# Minibinder design against a bacterial PilZ domain protein

The target is a bacterial protein containing a PilZ domain.

Target sequence: MIDRTAVGFINTRRANRIDWDRPVSIVSPVLVSGHSINVSATGILVSLPRDPFLQVGTRVALAIPHMDGHATLTVRGNVVRVEHSPDDVLVAINLA

Starting binder: PPETPEERLERAARAFLLIILYRLGEPESPEGEEGERRFKKFVEFLKKRGITEEEIDEEIIDEFLSLL

In silico complex, binder last:
Amino acid sequence: MIDRTAVGFINTRRANRIDWDRPVSIVSPVLVSGHSINVSATGILVSLPRDPFLQVGTRVALAIPHMDGHATLTVRGNVVRVEHSPDDVLVAINLA
Amino acid sequence: PPETPEERLERAARAFLLIILYRLGEPESPEGEEGERRFKKFVEFLKKRGITEEEIDEEIIDEFLSLL
């Protein structure tokens, strides 16, 4: 029952969160698709349907398709935290 | 090593720039020249209003977008 909102609760004390639910994919170093949960000062929180086996500090590339389907927004960042739950794997990515 | 207040604001601005660029429907990468220009304008906007990294929210982002 721990969900994406609960992870945001853990992080809210020091930074605002903006709920942001978009299809997203990690495209480097592994290819795993999921969805965003929120954006905050610490970066973006994503939910993945399976363990990507990413370690803290790993540099990743994240792809976010625009709603119109014509463009994909690509960002890079570093994994800050990986949290496993029964339903998904939550990955917090620092966007620098 | 702890971040300075300015470094915290800039890190936050980098993160929230994602939403701004998505809302604008603009270039594929925030790391390009246009992304850097947008970043600097957003940071300037935040500093001018005395907004700290903890205060950035949807209202602030909406206000910034309204000025473009």
């Amino acid at each position: 029952m721990i969900d994406r909102t609960a992870v945001g609760f853990i992080n809210t004390r020091r930074a605002n969160r903006i709920d942001w639910d978009r299809p997203v994919s990690i495209v480097s170093p592994v290819l795993v698709s999921g969805h965003s949960i929120n954006v905050s000062a610490t970066g973006i929180l994503v939910s993945l349907p399976r363990d990507p086996f990413l370690q803290v500090g790993t540099r990743v590339a994240l792809a976010i398709p625009h709603m119109d389907g014509h463009a994909t927004l690509t960002v890079r960042g570093n994994v800050v935290r990986v949290e496993h739950s029964p339903d998904d794997v939550l990955v917090a990515i620092n966007l620098a | 090593p702890p971040e300075t207040p300015e470094e915290r604001l800039e890190r936050a601005a980098r993160a929230f720039l994602l939403i701004i660029l998505y809302r604008l429907g603009e270039p594929e990468s925030p790391e390009g020249e246009e992304g850097e220009r947008r970043f600097k304008k957003f940071v300037e906007f935040l500093k001018k209003r005395g907004i700290t990294e903890e205060e950035i929210d949807e209202e602030i982002i909406d206000e910034f977008l309204s000025l473009l």

All structures and binding effects here are computed predictions, and none has been measured.

## Round 1

Binder Ala15, grazing the target around Val39 and Ala41, changes to Phe, and Glu58, resting against target Ile18, changes to Leu. The pair produces much weaker predicted binding, and no reliable complex emerges. A ring may be too large for position 15. The starting design remains the parent sequence.

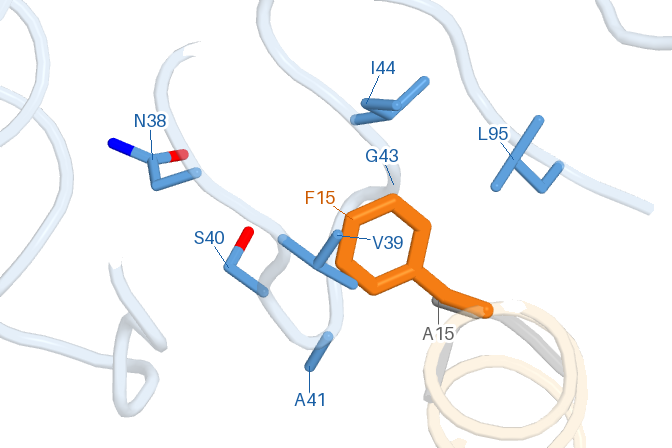
Ala15 to Phe overlaid on the earlier pose near target Val39 and Ala41, with the old side chain gray, the new one orange and target residues blue. Here and below, any dashes link polar atoms that lie close in one sampled model; the text counts only contacts that most of the models share.

## Round 2

The swaps are Leu18 to Ile and Glu26 to Ile. Leu18 lies against target Trp20, Ile64 and Val75, while Glu26 skims target His66. Compared with the parent sequence, this binder gains predicted affinity, and both swaps carry forward.

Binder Ile18 additionally reaches target Leu95, perhaps filling this hydrophobic patch better. The Ile26 backbone hydrogen-bonds to target His66, and binder Pro27 meets target Ala71, although Glu28 loses its backbone bond to target Thr74.

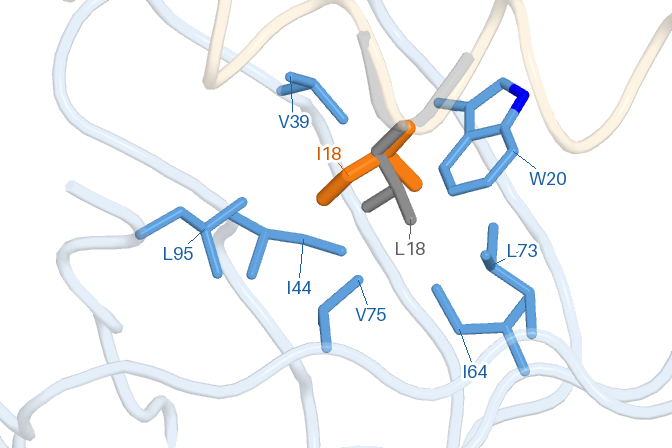
Leu18 to Ile among target Trp20, Ile64, Val75 and Leu95.

## Round 3

Phe16, covering target Ile18, Val39 and Ser40, becomes Trp. Glu54, salt-bridged to target Arg13, becomes Arg, and Glu58, against target Ile18, becomes Pro. With these swaps, predicted binding is far looser, so the parent sequence stands.

The binder shifts: Trp16 now meets target Trp20, Ile64 and Leu73, while Arg54 and Pro58 land around target Met67 and His66. Added bulk, charge reversal or a helix-breaking proline could each be responsible.

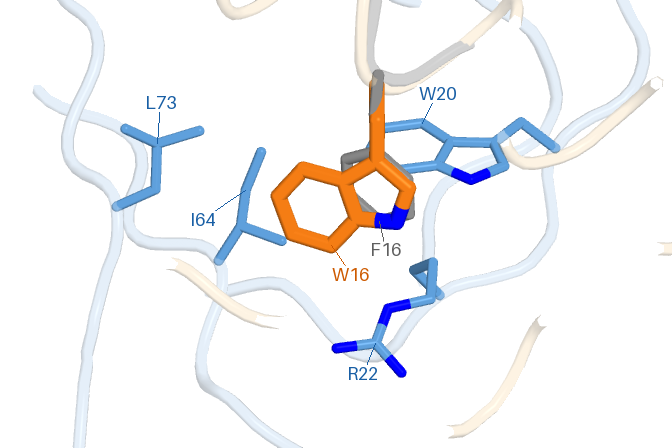
Phe16 to Trp near target Trp20, Ile64 and Leu73, with the old binder overlaid on the new pose.

## Round 4

This round changes Thr4 to Ser, Phe16 to Tyr and Glu53 to Lys. Thr4 has no lasting target contact, Phe16 covers target Ile18, Val39 and Ser40, and Glu53 brushes target Ala41. The predicted verdict is stabilizing for binding, and all three are kept.

Tyr16 retains the ring contacts and hydrogen-bonds to the backbone of target Asn16 and Ala41. Its hydroxyl is the likeliest benefit, since Ser4 and Lys53 hardly engage the target. Binder Ala15 gains target Thr42, while Arg11 loses its bond to target Ala41.

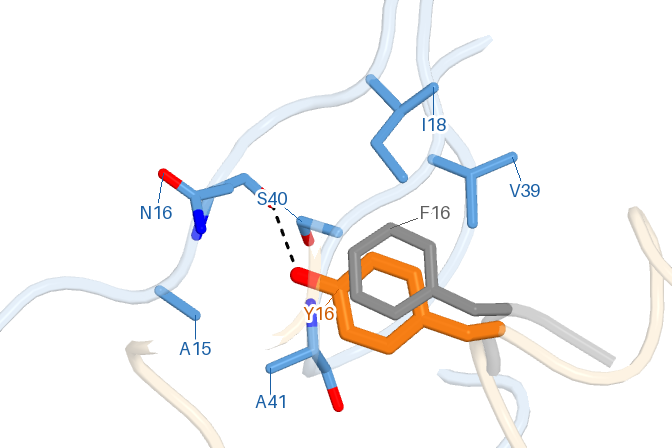
Phe16 to Tyr beside target Asn16, Ile18, Val39 and Ala41.

## Round 5

Tyr22 changes to Arg and Ile56 to Ser. Tyr22 contacts target Trp20 and His66 and hydrogen-bonds to target Arg22 and Met67; the Ile56 backbone bonds to target Asn16. The result is much weaker predicted binding, with no dependable placement, and both are dropped. Trading a ring for a positive charge near a target arginine is plausibly costly.

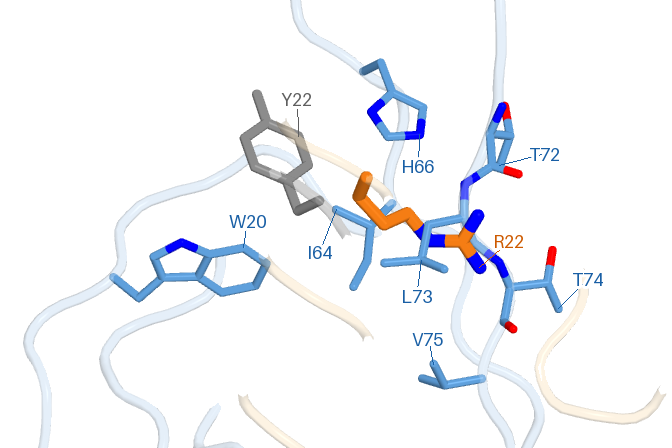
Tyr22 to Arg overlaid on the earlier pose near target Trp20, Ile64 and His66.

## Round 6

Ala12, against target Ala41, and Arg14, just reaching target Leu95, both become Gln. Relative to the parent sequence, predicted affinity falls steeply, and the swaps are discarded. The binder's position is uncertain, but the close approach at position 12 may favor a small residue.

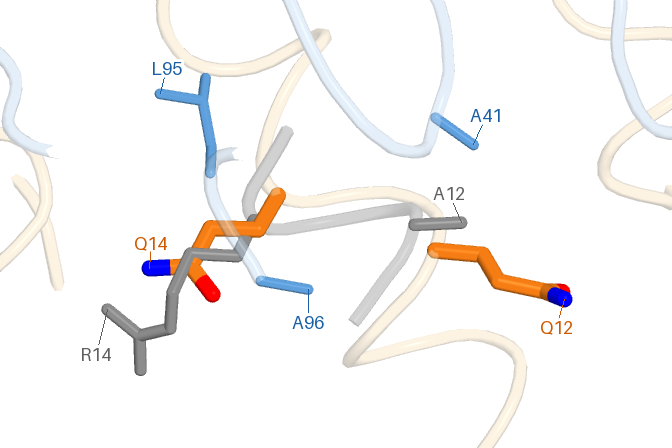
Ala12 to Gln and Arg14 to Gln near target Ala41 and Leu95.

## Round 7

Ala15, touching target Ala41 and Thr42, changes to Ile. Tyr22, bonded to target Arg22 and Met67, changes to Phe. With both introduced, we see far looser predicted binding, and neither is kept.

Ile15 adds target Leu95 and Ala96, but binder Ile18 loses target Val39 and Glu54 loses target Arg14. Phe22 keeps its ring contacts without the hydrogen bonds. The missing hydroxyl may matter, or Ile15 may wedge the surfaces apart.

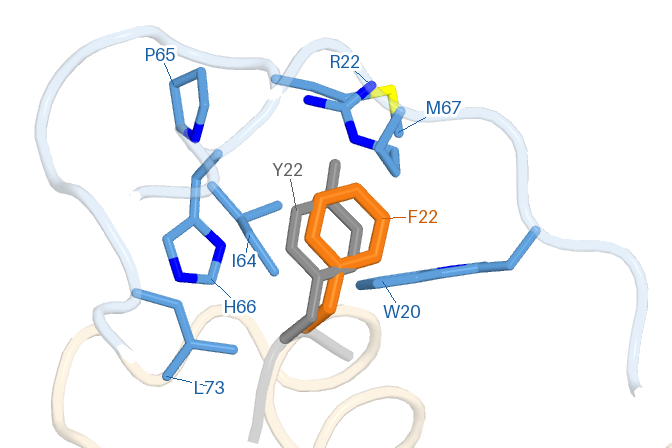
Tyr22 to Phe beside target Trp20, Arg22, His66 and Met67.

## Round 8

The swaps are Ile19 to Phe and Glu55 to His. Ile19 nestles against target Ile18, Trp20 and Val39, and Glu55 skims target Asn16. The pair is predicted to be strongly destabilizing and is set aside. Both new residues keep the same neighbors, so the contacts do not explain the loss.

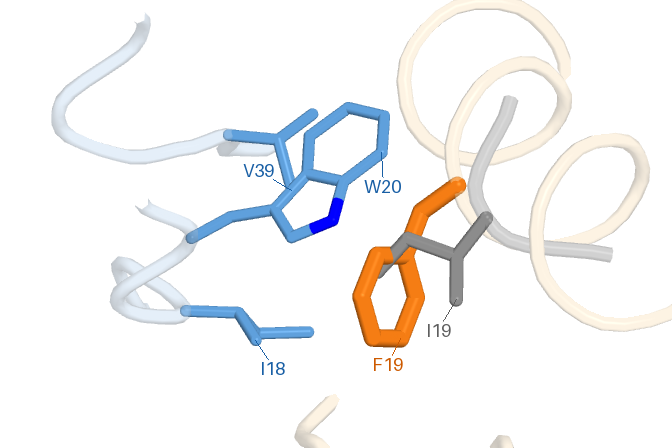
Ile19 to Phe against target Ile18, Trp20 and Val39.

## Round 9

Tyr16, bonded to the target backbone, becomes Arg. Ile18, in the hydrophobic patch by target Trp20, becomes Tyr, and Glu31, grazing target Arg76, becomes Asp. These swaps produce much weaker predicted binding and no trustworthy complex, leaving the parent sequence in place. Losing the ring at 16 or crowding the patch at 18 could account for it.

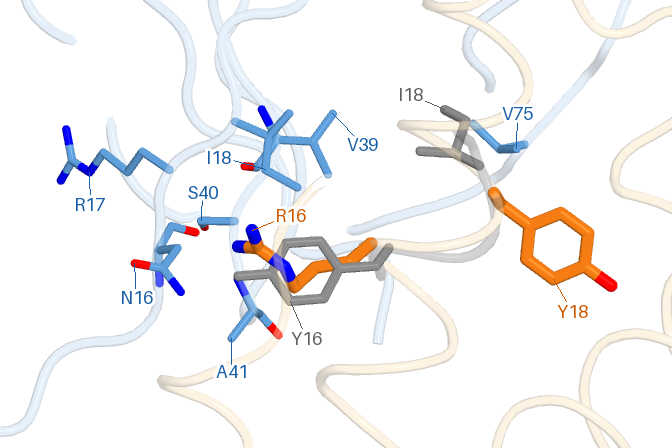
Ile18 to Tyr and Tyr16 to Arg overlaid on the earlier pose near target Ile18, Val39 and Val75.

## Round 10

Tyr16 changes to Ser and Ile56 to Thr; both old residues hydrogen-bond to target Asn16. Against the parent sequence, this binder loses much predicted affinity, lacks a settled position and is dropped. Serine has a hydroxyl but is probably too short to replace tyrosine's bonds and packing.

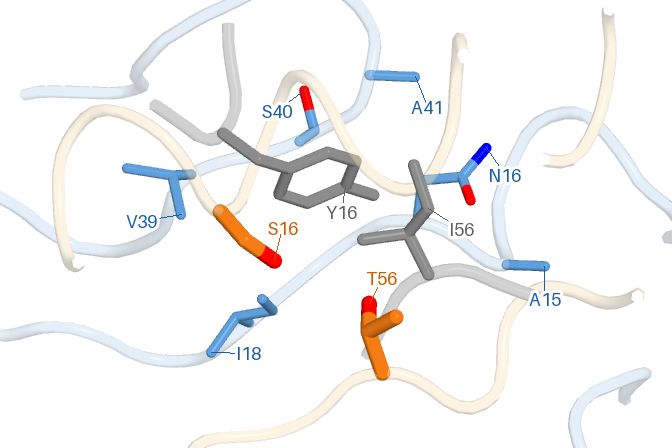
Tyr16 to Ser and Ile56 to Thr near target Asn16, Ile18 and Ala41.

## Round 11

Pro30, a loop residue against target Val75, and Arg38, which has no lasting target contact, both become Tyr. With these swaps, predicted binding is tighter, and the variant becomes the parent sequence.

Tyr30 still meets target Val75, Tyr38 makes no stable contact, and binder Glu31 gains a salt bridge to target Arg59. Replacing proline may let the loop settle differently, though neither swap is tested alone.

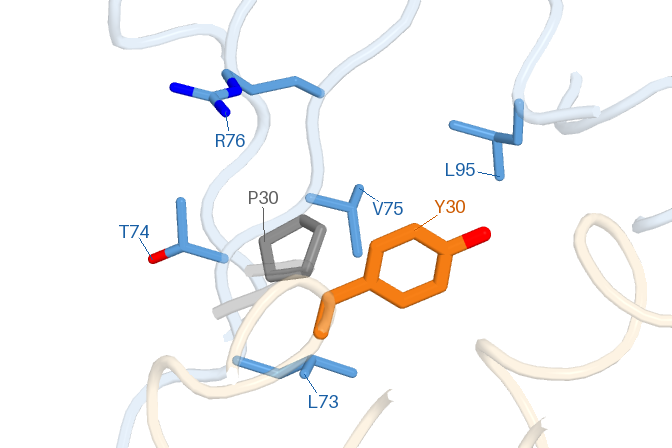
Pro30 to Tyr near target Leu73, Val75 and Arg76.

## Round 12

This round changes Ala12 to Arg, Gly25 to Thr and Glu54 to Trp. Ala12 touches target Ala41, Gly25 brushes target His66, and Glu54 lies along the target loop from Arg13 to Asn16. The predicted verdict is strongly destabilizing, with no credible complex, and the swaps are discarded. All three add bulk, which may obstruct a close fit.

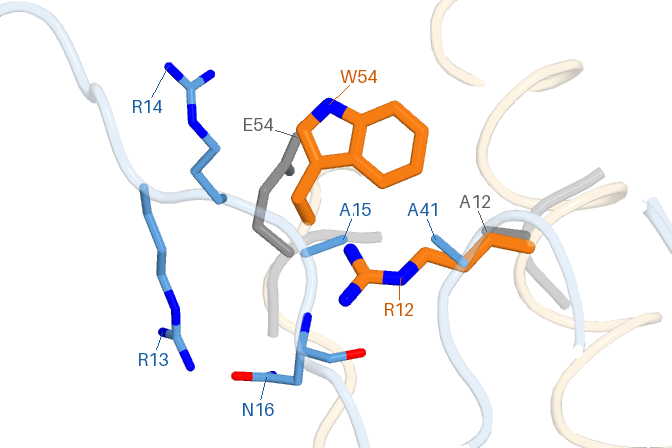
Glu54 to Trp and Ala12 to Arg overlaid on the earlier pose near target Arg13, Arg14 and Ala41.

## Round 13

Tyr16, covering target Ile18 and Val39, becomes Glu, and Glu54, beside target Arg13 and Arg14, becomes Arg. The result is much weaker predicted binding and an unresolved placement, so neither stays. Likely liabilities are a charge on hydrophobic surface and repulsion between arginines.

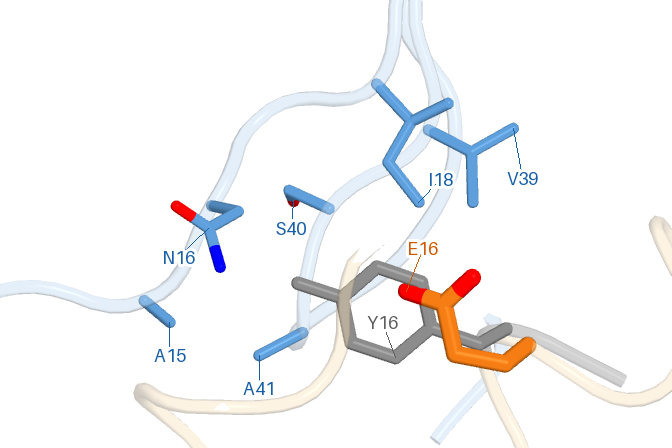
Tyr16 to Glu overlaid on the earlier pose near target Asn16, Ile18 and Val39.

## Round 14

The swaps are Tyr16 to Trp, Glu31 to Tyr and Glu54 to Gln. The old residues contact target Ala41, Arg59 and Arg13, respectively. Predicted affinity drops far below that of the parent sequence, which is retained. No reliable complex emerges; losing the hydroxyl and two acids near target arginines may all contribute.

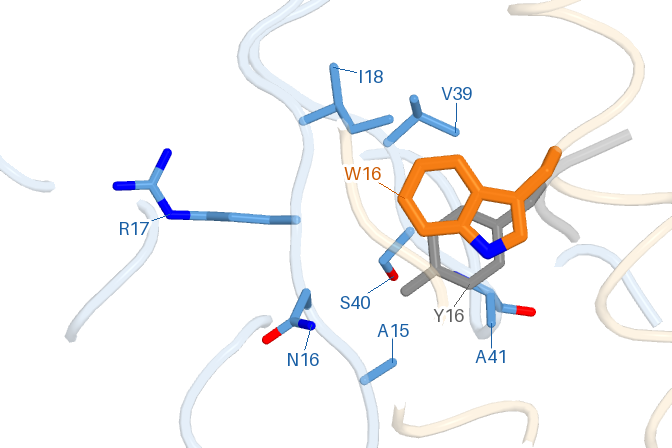
Tyr16 to Trp beside target Asn16, Ile18, Val39 and Ala41.

## Round 15

Tyr16, bonded to target Asn16 and Ala41, becomes Gln. Tyr30, against target Val75, becomes Phe, and Glu55, skimming target Arg13 and Asn16, becomes Asp. With these introduced, predicted binding is far looser and the placement uncertain, so all are dropped. The other swaps being conservative, the lost ring at 16 is the main suspect.

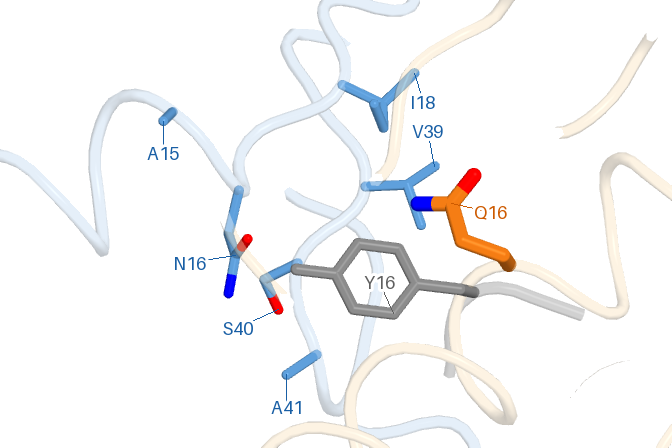
Tyr16 to Gln near target Asn16, Ile18, Val39 and Ala41.

## Round 16

Ile19, against target Ile18, Trp20 and Val39, changes to Val. Ile26, grazing target His66 and Leu73, and Glu31, paired with target Arg59, both change to Tyr. The set is predicted to be strongly destabilizing and is not kept.

Tyr26 spreads over target His66 and Ala71 to Leu73, and Tyr31 reaches target Val75 and Arg76. However, the salt bridge disappears, Val19 loses target Ile18, and binder Ala15, Ile18 and Tyr22 each lose a neighbor. The new loop contacts may come at the main helix's expense.

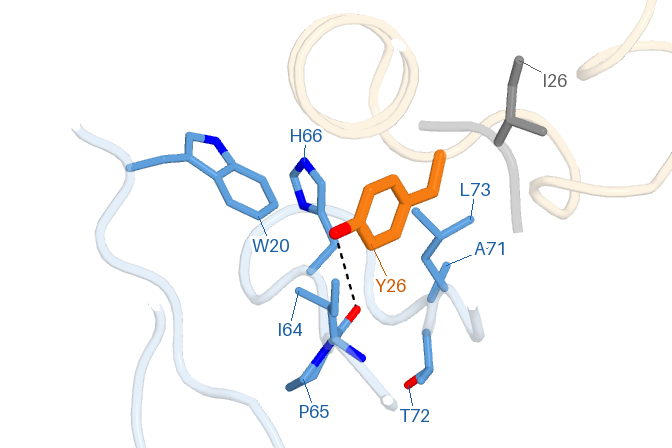
Ile26 to Tyr beside target His66, Ala71, Thr72 and Leu73.

## Round 17

The swaps are Ala12 to Gln, Glu54 to Ala and Glu55 to Asp. Ala12 touches target Ala41, while Glu54 lies along the target's Arg13 loop and Glu55 skims it. Together they produce much weaker predicted binding, and the parent sequence stands.

Gln12 still meets target Ala41, but binder Ala15 loses target Thr42. Ala54 only brushes the loop, without the earlier backbone hydrogen bonds, suggesting that glutamate helps hold this segment in place.

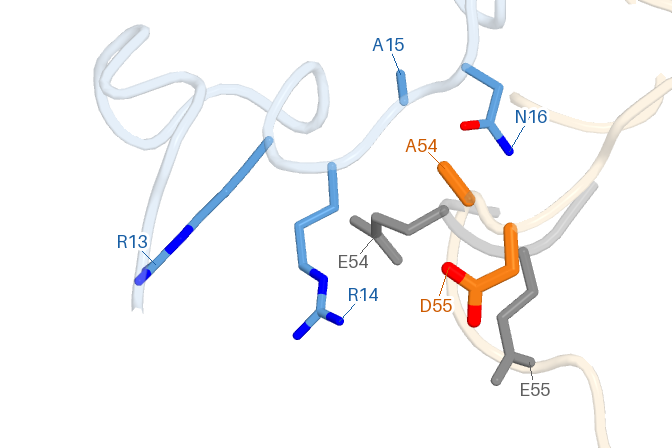
Glu54 to Ala and Glu55 to Asp beside target Arg13, Arg14 and Asn16.

## Final design

The best design comes from round 11 and is predicted to bind far better than the start, with a confidently modelled interface. It carries Thr4 to Ser, Phe16 to Tyr, Leu18 to Ile, Glu26 to Ile, Pro30 to Tyr, Arg38 to Tyr and Glu53 to Lys.

Final sequence: PPESPEERLERAARAYLIIILYRLGIPESYEGEEGERYFKKFVEFLKKRGITKEEIDEEIIDEFLSLL

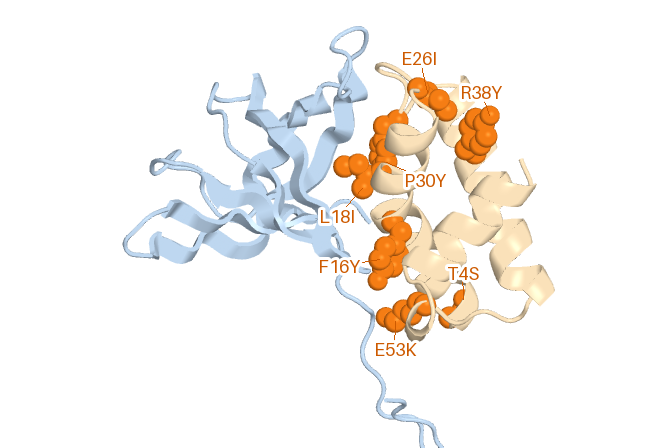
The final complex, with the target pale blue, the binder pale orange and side chains that differ from the start as orange spheres.

## What the target wants

The binder's first helix carries most of the interface. The predictions favor alanine at 12 and 15 against target Ala41, and isoleucine at 18 and 19 on the hydrophobic surface around target Trp20 and Val39. They favor tyrosine at 16 and 22, combining ring contacts with hydrogen bonds to the target's backbone and Arg22, respectively. In the loops, they favor Tyr30 against target Val75, Glu31 opposite target Arg59, and Glu54 along the target's Arg13 loop.

The predictions argue against enlarging positions 12, 15, 18 or 19, removing the ring at 16 or 22, placing tryptophan at 16, and giving up the acids at 31 and 54. Every round combines swaps, so these individual preferences remain inferences.